A tryptophan near the start of a helix marks this site on a PqqD family protein from Cytophagales. Just before it come a strand and an aspartate-bearing loop, and around it lie helices with both hydrophobic and charged side chains.

Target sequence: MFNIFKKKPKEVPPFHELEKSEQKDQFFKRLSQWDWLDSDTIHVIDRNAPRMITMDPWPQLVFLSAKGQITISEFVYEMVGKYGRSQTVPEELDVIVLDTIDRLINEGLIALLNEQEVLPYYIDLPTSMQEKEKAERLMIRDNFLKK

Starting binder, a nanobody: QVQLVESGGGPVEAGGSLRLSCAASGRTFGISVIAWFRQAPGKEREFLSVLHRPLGKGSIADSVKGRFTMSRDPAKITVYLQMNGLKPEDTAVYYCAARPWYIGMRYDQSPPKFDWGQGTQVTVSS

Backbone model:
Amino acid sequence: MFNIFKKKPKEVPPFHELEKSEQKDQFFKRLSQWDWLDSDTIHVIDRNAPRMITMDPWPQLVFLSAKGQITISEFVYEMVGKYGRSQTVPEELDVIVLDTIDRLINEGLIALLNEQEVLPYYIDLPTSMQEKEKAERLMIRDNFLKK
Amino acid sequence: QVQLVESGGGPVEAGGSLRLSCAASGRTFGISVIAWFRQAPGKEREFLSVLHRPLGKGSIADSVKGRFTMSRDPAKITVYLQMNGLKPEDTAVYYCAARPWYIGMRYDQSPPKFDWGQGTQVTVSS
């Protein structure tokens, strides 16, 4: 018996631009220290100049997700999972992700990786949660402040 | 260029409801922030609500919280403003506005300018 009242499964777009991307299997990591300004907003310390950067919620989410542990493809499907069963996933979600990552790279805020990496302590934690002396020792060890 | 078209306004009796729509067309790819404003005669434009795309929190102004809700069609750049319990003081032109997301340098504290629709009139009779 055919049940025409059955709810449809969530449709996932084909993501053609993701499938074409030569970067889809690369990991991505943030390059800058950061901290919370308030409960919803971060600021990022730009290594290239003594300035602080803020972002809209979407690029901020991408920056905070850039932990070097997942690929671009995995991130796209993680974002799909944030849509509810009754919500339609945008067909251009892959283009939006690729564009956001590309722009963050161009700003020097994230980088692509061929393999997983663990973020340094002073990049991983918000600066207000770091032990100052530990962070300074590790930054010196890693030549982080040397451009 | 992004074109924004509001609809769903009109006359309504106090206590009634209206649902406004805002449809975006044209070069919509980069649109990330979509908001509702209103302007009553002789008053400044008032912020009502905002949604962030593709994922992100929305918010609604305290003055209309509990009566107005904002929603969207996640598959396209269309947002709605559901207005319940309307009062004569809600009489205004209601505007949809949109802008791209940005990465703001602290030296430059301004986000990109909003693109604005032409507005839809809501008139609440007592």
């Amino acid at each position: 018996m055919f049940n025409i009242f059955k709810k449809k499964p969530k449709e996932v777009p084909p993501f053609h631009e993701l499938e074409k991307s030569e970067q889809k299997d690369q990991f991505f990591k943030r390059l800058s220290q950061w901290d919370w300004l308030d409960s919803d907003t971060i600021h990022v310390i730009d290594r290239n100049a003594p300035r602080m950067i803020t972002m809209d919620p979407w690029p901020q989410l991408v920056f905070l997700s850039a932990k070097g542990q997942i690929t671009i493809s995995e991130f796209v499907y993680e974002m799909v999972g944030k849509y509810g069963r009754s919500q339609t996933v945008p067909e251009e979600l892959d283009v939006i992700v690729l564009d956001t990552i590309d722009r963050l790279i161009n700003e020097g805020l994230i980088a692509l990786l061929n393999e997983q990496e663990v973020l340094p302590y002073y990049i991983d934690l918000p600066t207000s949660m770091q032990e100052k002396e530990k962070a300074e020792r590790l930054m010196i060890r890693d030549n982080f402040l040397k451009k | 260029q992004v074109q924004l078209v509001e609809s769903g306004g009109g006359p309504v009796e106090a206590g009634g409801s209206l649902r406004l729509s805002c449809a975006a067309s044209g070069r919509t790819f980069g649109i990330s922030v979509i908001a509702w404003f209103r302007q009553a005669p002789g008053k400044e434009r008032e912020f009502l609500s905002v949604l962030h795309r593709p994922l992100g929190k929305g918010s609604i102004a305290d003055s209309v919280k509990g009566r107005f809700t904002m929603s969207r069609d996640p598959a396209k750049i269309t947002v709605y403003l559901q207005m319940n319990g309307l009062k004569p003081e809600d009489t205004a032109v209601y505007y949809c506005a949109a802008r791209p997301w940005y990465i703001g340098m602290r030296y430059d504290q301004s986000p990109p300018k909003f693109d604005w629709g032409q507005g839809t009139q809501v008139t609440v009779s007592s």

Numbering runs sequentially along each chain rather than by an antibody scheme. All structures and binding effects here are computed, and only experiment could confirm them.

At the outset, the binder's CDR2 lies against the target's W58 and Y83, CDR3 follows the target from M52 to D56, and CDR1 touches the helix bearing V95 and D99. Each design adds mutations to the baseline, the best binder so far.

L55G vs. the baseline: predicted to be much weaker. The CDR2 leucine packs against the target's M79, K82 and Y83, whereas glycine makes no lasting contact. The backbone hydrogen bond from the binder's P54 to the target's Y83 also disappears. This patch appears to need a substantial hydrophobic side chain.

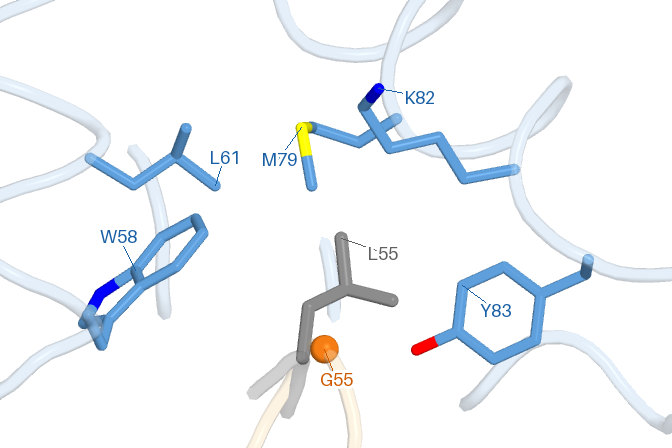
L55G beside the target's M79, K82 and Y83, with the old side chain in gray, the new residue in orange and the target in blue. Dashes in these pictures mark polar contacts in a single prediction; only those that persist from model to model count as bonds in the text.

Computationally, the binder carrying Y102S binds more favorably than the baseline. Both residues hydrogen-bond to the target's D56 through their backbone, so this CDR3 anchor needs no ring. The binder's Y107 gains contact with the target's R51, while other packing is lost. A small polar residue may sit more easily beside the aspartate. Y102S is carried forward.

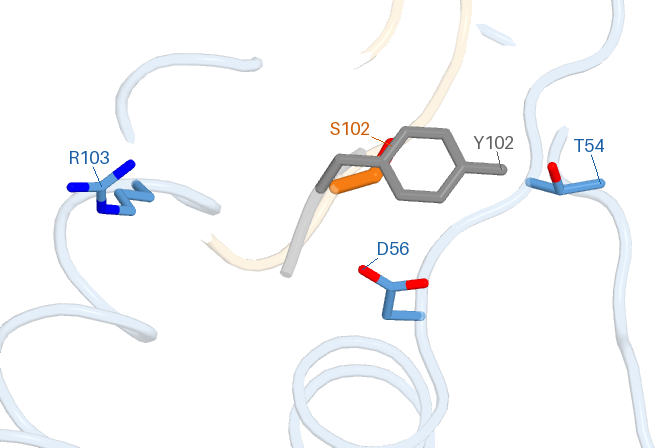
Y102S with the target's T54, D56 and R103.

The mutant L55I/W101A is classed as strongly affinity-reducing in the model. In the baseline, the leucine packs on the target's W58, K82 and Y83, and the CDR3 tryptophan on W58, P59 and I96. The mutant has no reliable pose. Losing the large ring is a plausible cause, but the two mutations cannot be separated.

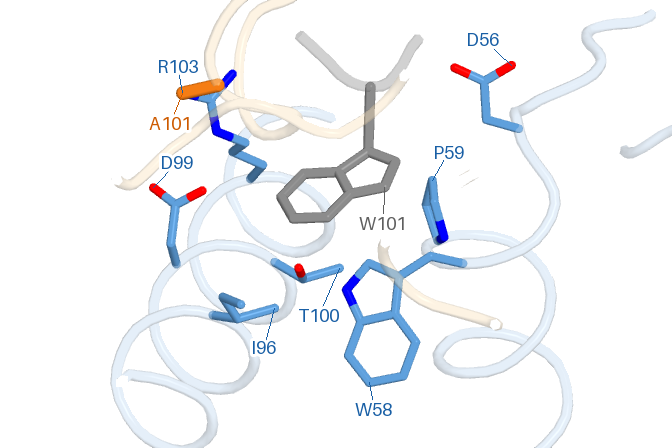
W101A, laid onto the earlier pose, with the target's W58, P59 and I96.

F29Y/G104S weakens predicted affinity. In CDR1, tyrosine keeps the target's V95 and exchanges I96 for D99. In CDR3, serine hydrogen-bonds to the target's E107, but glycine's backbone bond to T54 is gone. The new bond may be poor compensation for main-chain pairing, though either mutation could be responsible.

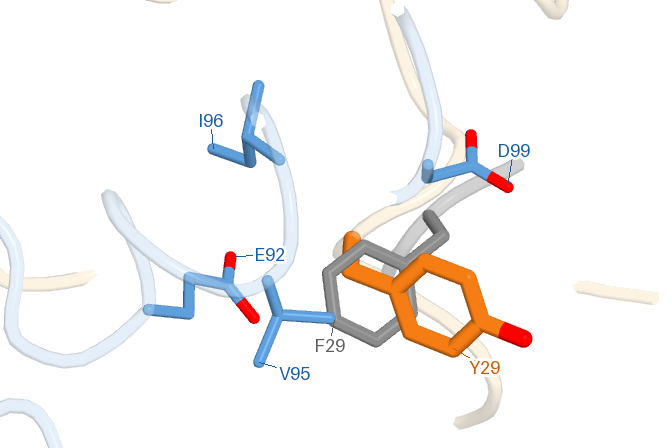
F29Y with the target's V95, I96 and D99.

Against the baseline, R53Y is predicted to bind more weakly. The CDR2 arginine forms a salt bridge with the target's E92. Tyrosine still hydrogen-bonds to that glutamate and adds packing on P90 and I96, so charge pairing seems to be worth more here than extra contact surface.

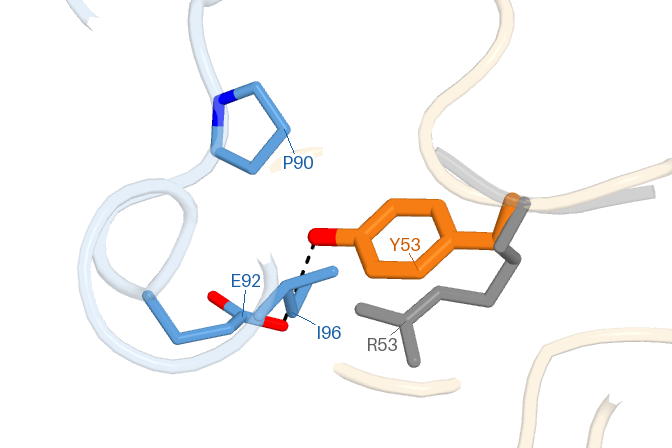
R53Y with the target's P90, E92 and I96.

In the calculation, the binder carrying M105P compares favorably with the baseline. The CDR3 methionine only brushes the target's strand from R51 to T54, and proline just grazes M52 and I53. Nearby, the binder's W101 moves from the target's W58 and I96 toward T100 and R103. Direct contact does not explain the gain, but proline may steady the loop in a useful shape. M105P joins Y102S in the baseline.

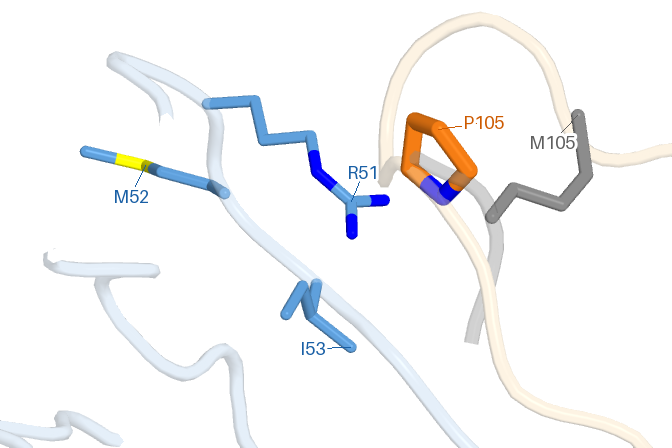
M105P with the target's R51, M52 and I53.

The model classes F29Y/V33N, both in CDR1, as strongly affinity-reducing. Tyrosine keeps the target's V95 and D99 but loses I96, and asparagine gives up valine's faint contact with D56. In CDR2, H52 and K57 both leave the target's P57, and K57 loses its salt bridge to D40. This suggests a shifted pose, which cannot be assigned to either mutation alone.

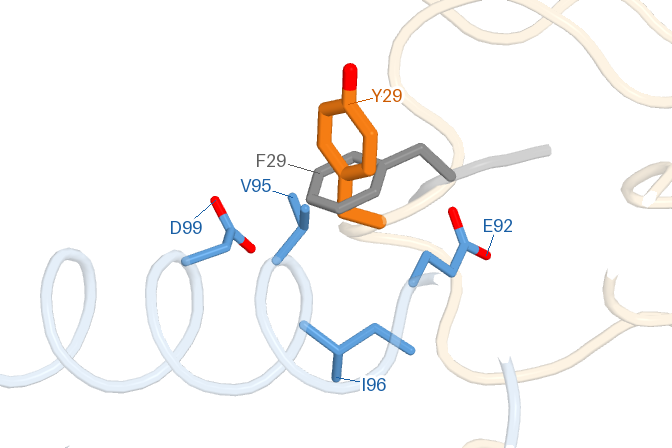
F29Y with the target's E92, V95, I96 and D99.

W101V sharply lowers predicted affinity. Tryptophan spans the target's D56, P59, T100 and R103, while valine reaches only P59 and R103. The CDR2 contacts with the target's P57 and D40 vanish again. Hydrophobicity alone seems insufficient, and the position probably needs the breadth of the indole ring.

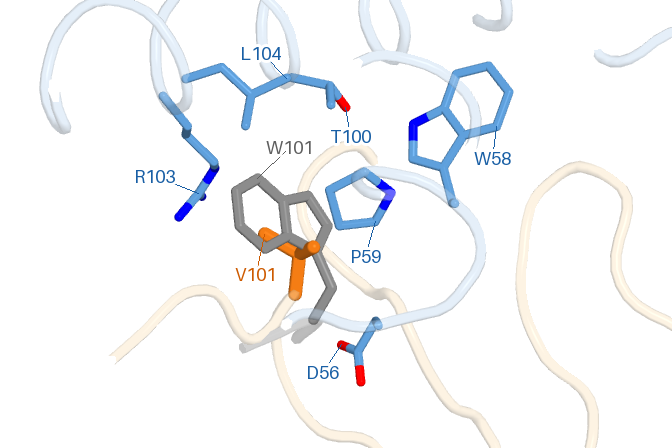
W101V with the target's D56, P59, T100 and R103.

H52A vs. the baseline: much weaker by prediction. The histidine rests on the target's P57, and alanine makes no steady contact. The binder's K57 also loses its hold on the target's D40 and P57. A ring lying against proline is a modest contact, but it may help position the rest of CDR2.

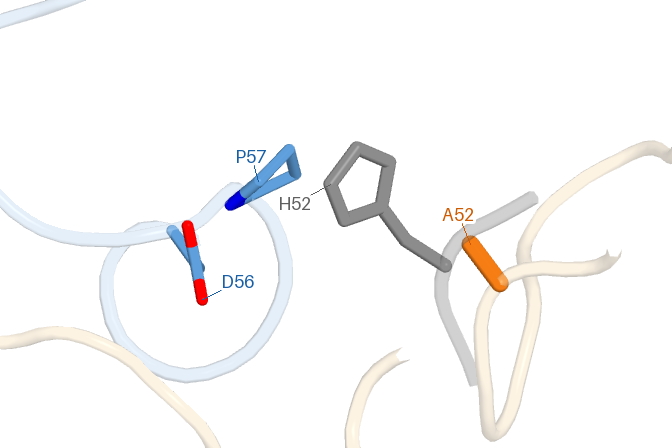
H52A with the target's D56 and P57.

Computationally, the binder carrying L55Y/R99Q binds far less favorably than the baseline. Tyrosine retains the leucine's partners on the target, W58, K82 and Y83, and adds L61. Glutamine forfeits the CDR3 arginine's salt bridge to the target's D56, and the CDR2 contacts with P57 and D40 go too. The missing charge is the likelier cause, although neither mutation is tested alone.

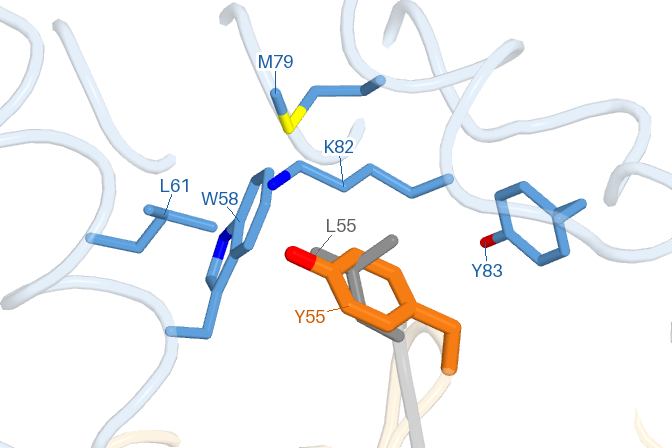
L55Y with the target's W58, L61, K82 and Y83.

R106T falls in the affinity-reducing class, as modelled. Threonine preserves this CDR3 position's backbone bond with the target's M52, adds another hydrogen bond there, and still packs on M52 and T54. It loses the arginine's packing on L37 and H43 and its hydrogen bond to H43, suggesting that reach across the target's strands matters.

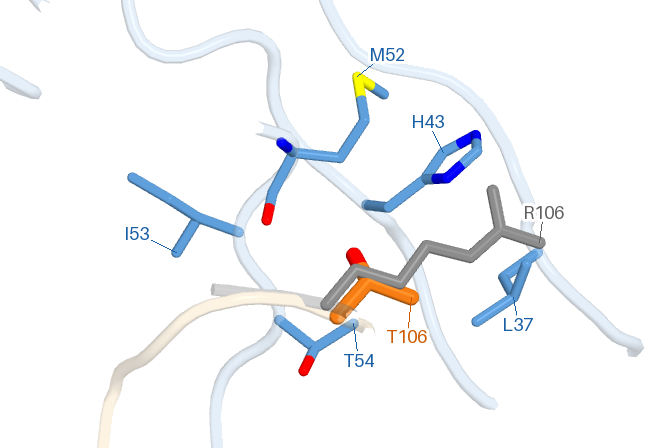
R106T with the target's L37, H43, M52 and T54.

Q109K leaves predicted affinity about where it is. The CDR3 glutamine hydrogen-bonds to the target's T54, and lysine finds no steady partner. That bond apparently contributes little, perhaps because water can replace it. The baseline keeps glutamine.

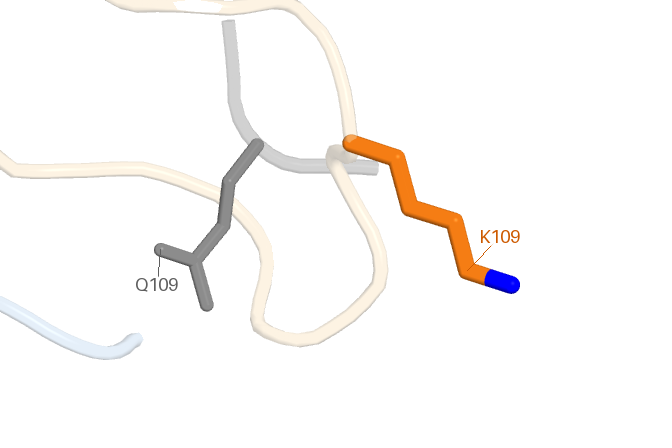
Q109K, with the old binder laid onto the new pose and no target residue close enough to draw.

Relative to the baseline, R53M/Y107M is predicted to be weaker. Methionine at 53 gives up the salt bridge to the target's E92 and merely grazes W58. At 107 in CDR3, a faint contact with the target's M52 disappears. The result agrees with R53Y in favoring a positive charge at 53, though the second mutation may contribute.

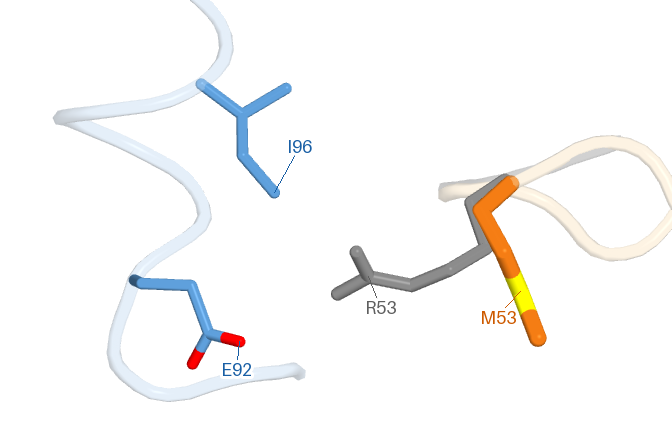
R53M with the target's E92 and I96.

In the model, the binder carrying S102R compares unfavorably with the baseline. Arginine keeps the backbone bonds to the target's D56 but trades an additional hydrogen bond with it for bonds to T54, and forms no salt bridge. The CDR2 contacts with the target's P57 and D40 are lost. Since serine also outperforms tyrosine, bulk seems unwelcome here.

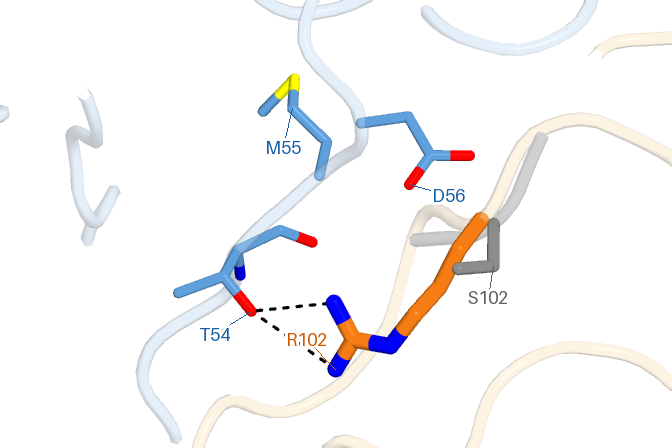
S102R with the target's T54, M55 and D56.

The mutant F29R/G104Y is classed as affinity-enhancing by prediction. Arginine keeps the packing on the target's V95 and forms a salt bridge with D99, suiting a surface that is part hydrophobic and part acidic. Tyrosine preserves the backbone bond to the target's T54, packs on M55 and D56, and hydrogen-bonds to D56. Both offer plausible gains, and they enter the baseline together.

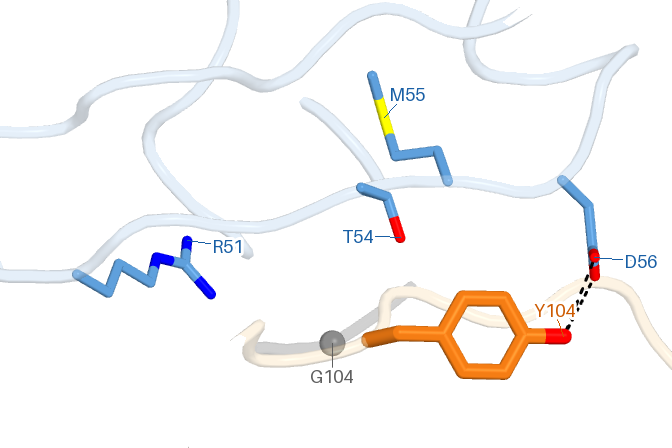
G104Y with the target's T54, M55 and D56.

Y104N leaves predicted affinity essentially unchanged. Asparagine keeps only the backbone bond to the target's T54, while the binder's S102 regains a hydrogen bond to D56. The tyrosine's side-chain contacts therefore look dispensable. This hints that R29 matters in the preceding pair, but does not isolate its effect. The baseline retains tyrosine.

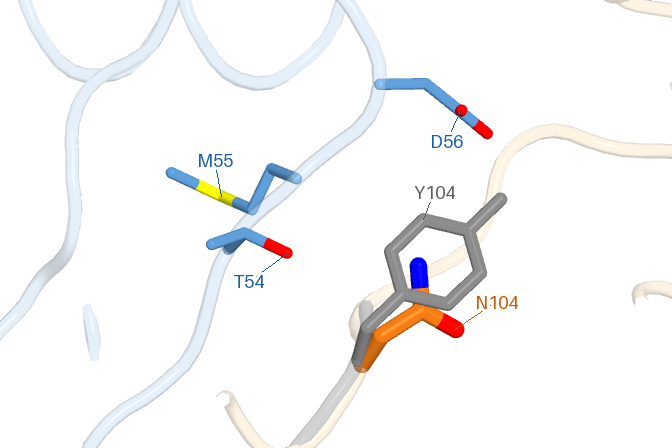
Y104N with the target's T54, M55 and D56.

S32P vs. the baseline: predicted to be weaker. The CDR1 serine only skims the target's W58, and proline makes no steady contact. The binder's R29, however, loses its salt bridge to the target's D99. Proline may constrain this loop in a shape that misplaces the arginine.

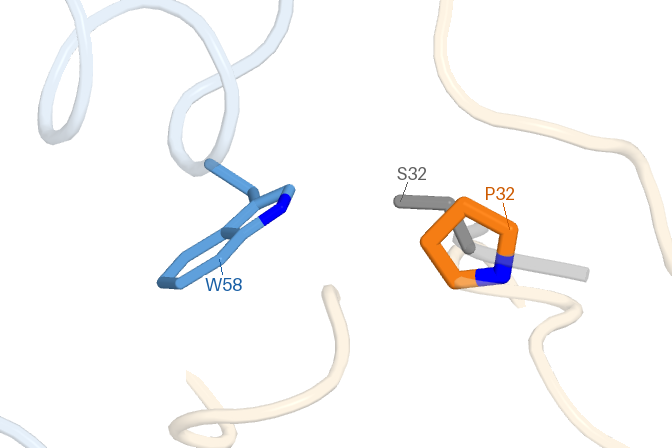
S32P with the target's W58.

Computationally, the binder carrying L55F binds comparably to the baseline. Phenylalanine keeps the target's W58, K82 and Y83 and adds M79, but the backbone bond from the binder's P54 to Y83 is lost. The patch seems to accept a larger hydrophobic group without rewarding it, and leucine stays.

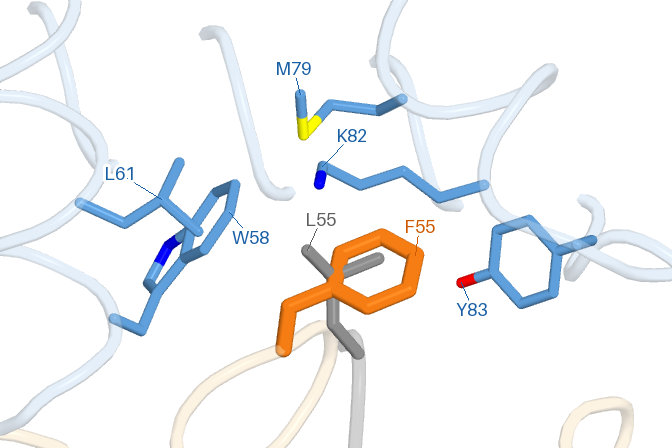
L55F with the target's W58, M79, K82 and Y83.

The best design overall carries F29R/Y102S/G104Y/M105P. It is predicted to bind far better than the starting nanobody, and its interface is modelled with confidence.

Final sequence: QVQLVESGGGPVEAGGSLRLSCAASGRTRGISVIAWFRQAPGKEREFLSVLHRPLGKGSIADSVKGRFTMSRDPAKITVYLQMNGLKPEDTAVYYCAARPWSIYPRYDQSPPKFDWGQGTQVTVSS

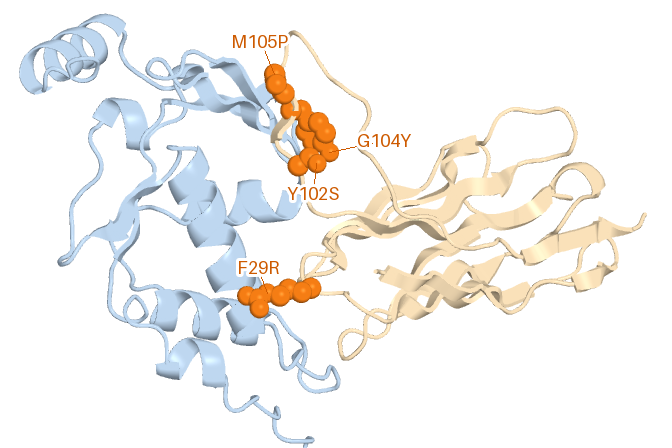
The final complex, with the target in pale blue, the binder in pale orange and the side chains that differ from the start as orange spheres.

The predictions favor a binder that covers the target's hydrophobic patches with side chains of sufficient size: tryptophan at 101 over P59 and the helix bearing R103, leucine or phenylalanine at 55 against W58, K82 and Y83, and histidine at 52 on P57. They also favor positive charges opposite the target's acids. The clearest case is the binder's R53 with E92, while R99 with D56 and R29 with D99 rest on paired mutations. The binder's K57 pairs with the target's D40 but is never itself mutated.

Along the target's strand and the loop after it, the favored CDR3 makes backbone bonds from 102, 104 and 106 to D56, T54 and M52, respectively. It has a small serine at 102, tyrosine or asparagine at 104, proline at 105, and an arginine at 106 long enough to reach the target's H43. The predictions argue against shrinking binder residues 52, 55, 101 or 106, removing the charge at 53, adding bulk at 102, or placing proline at 32.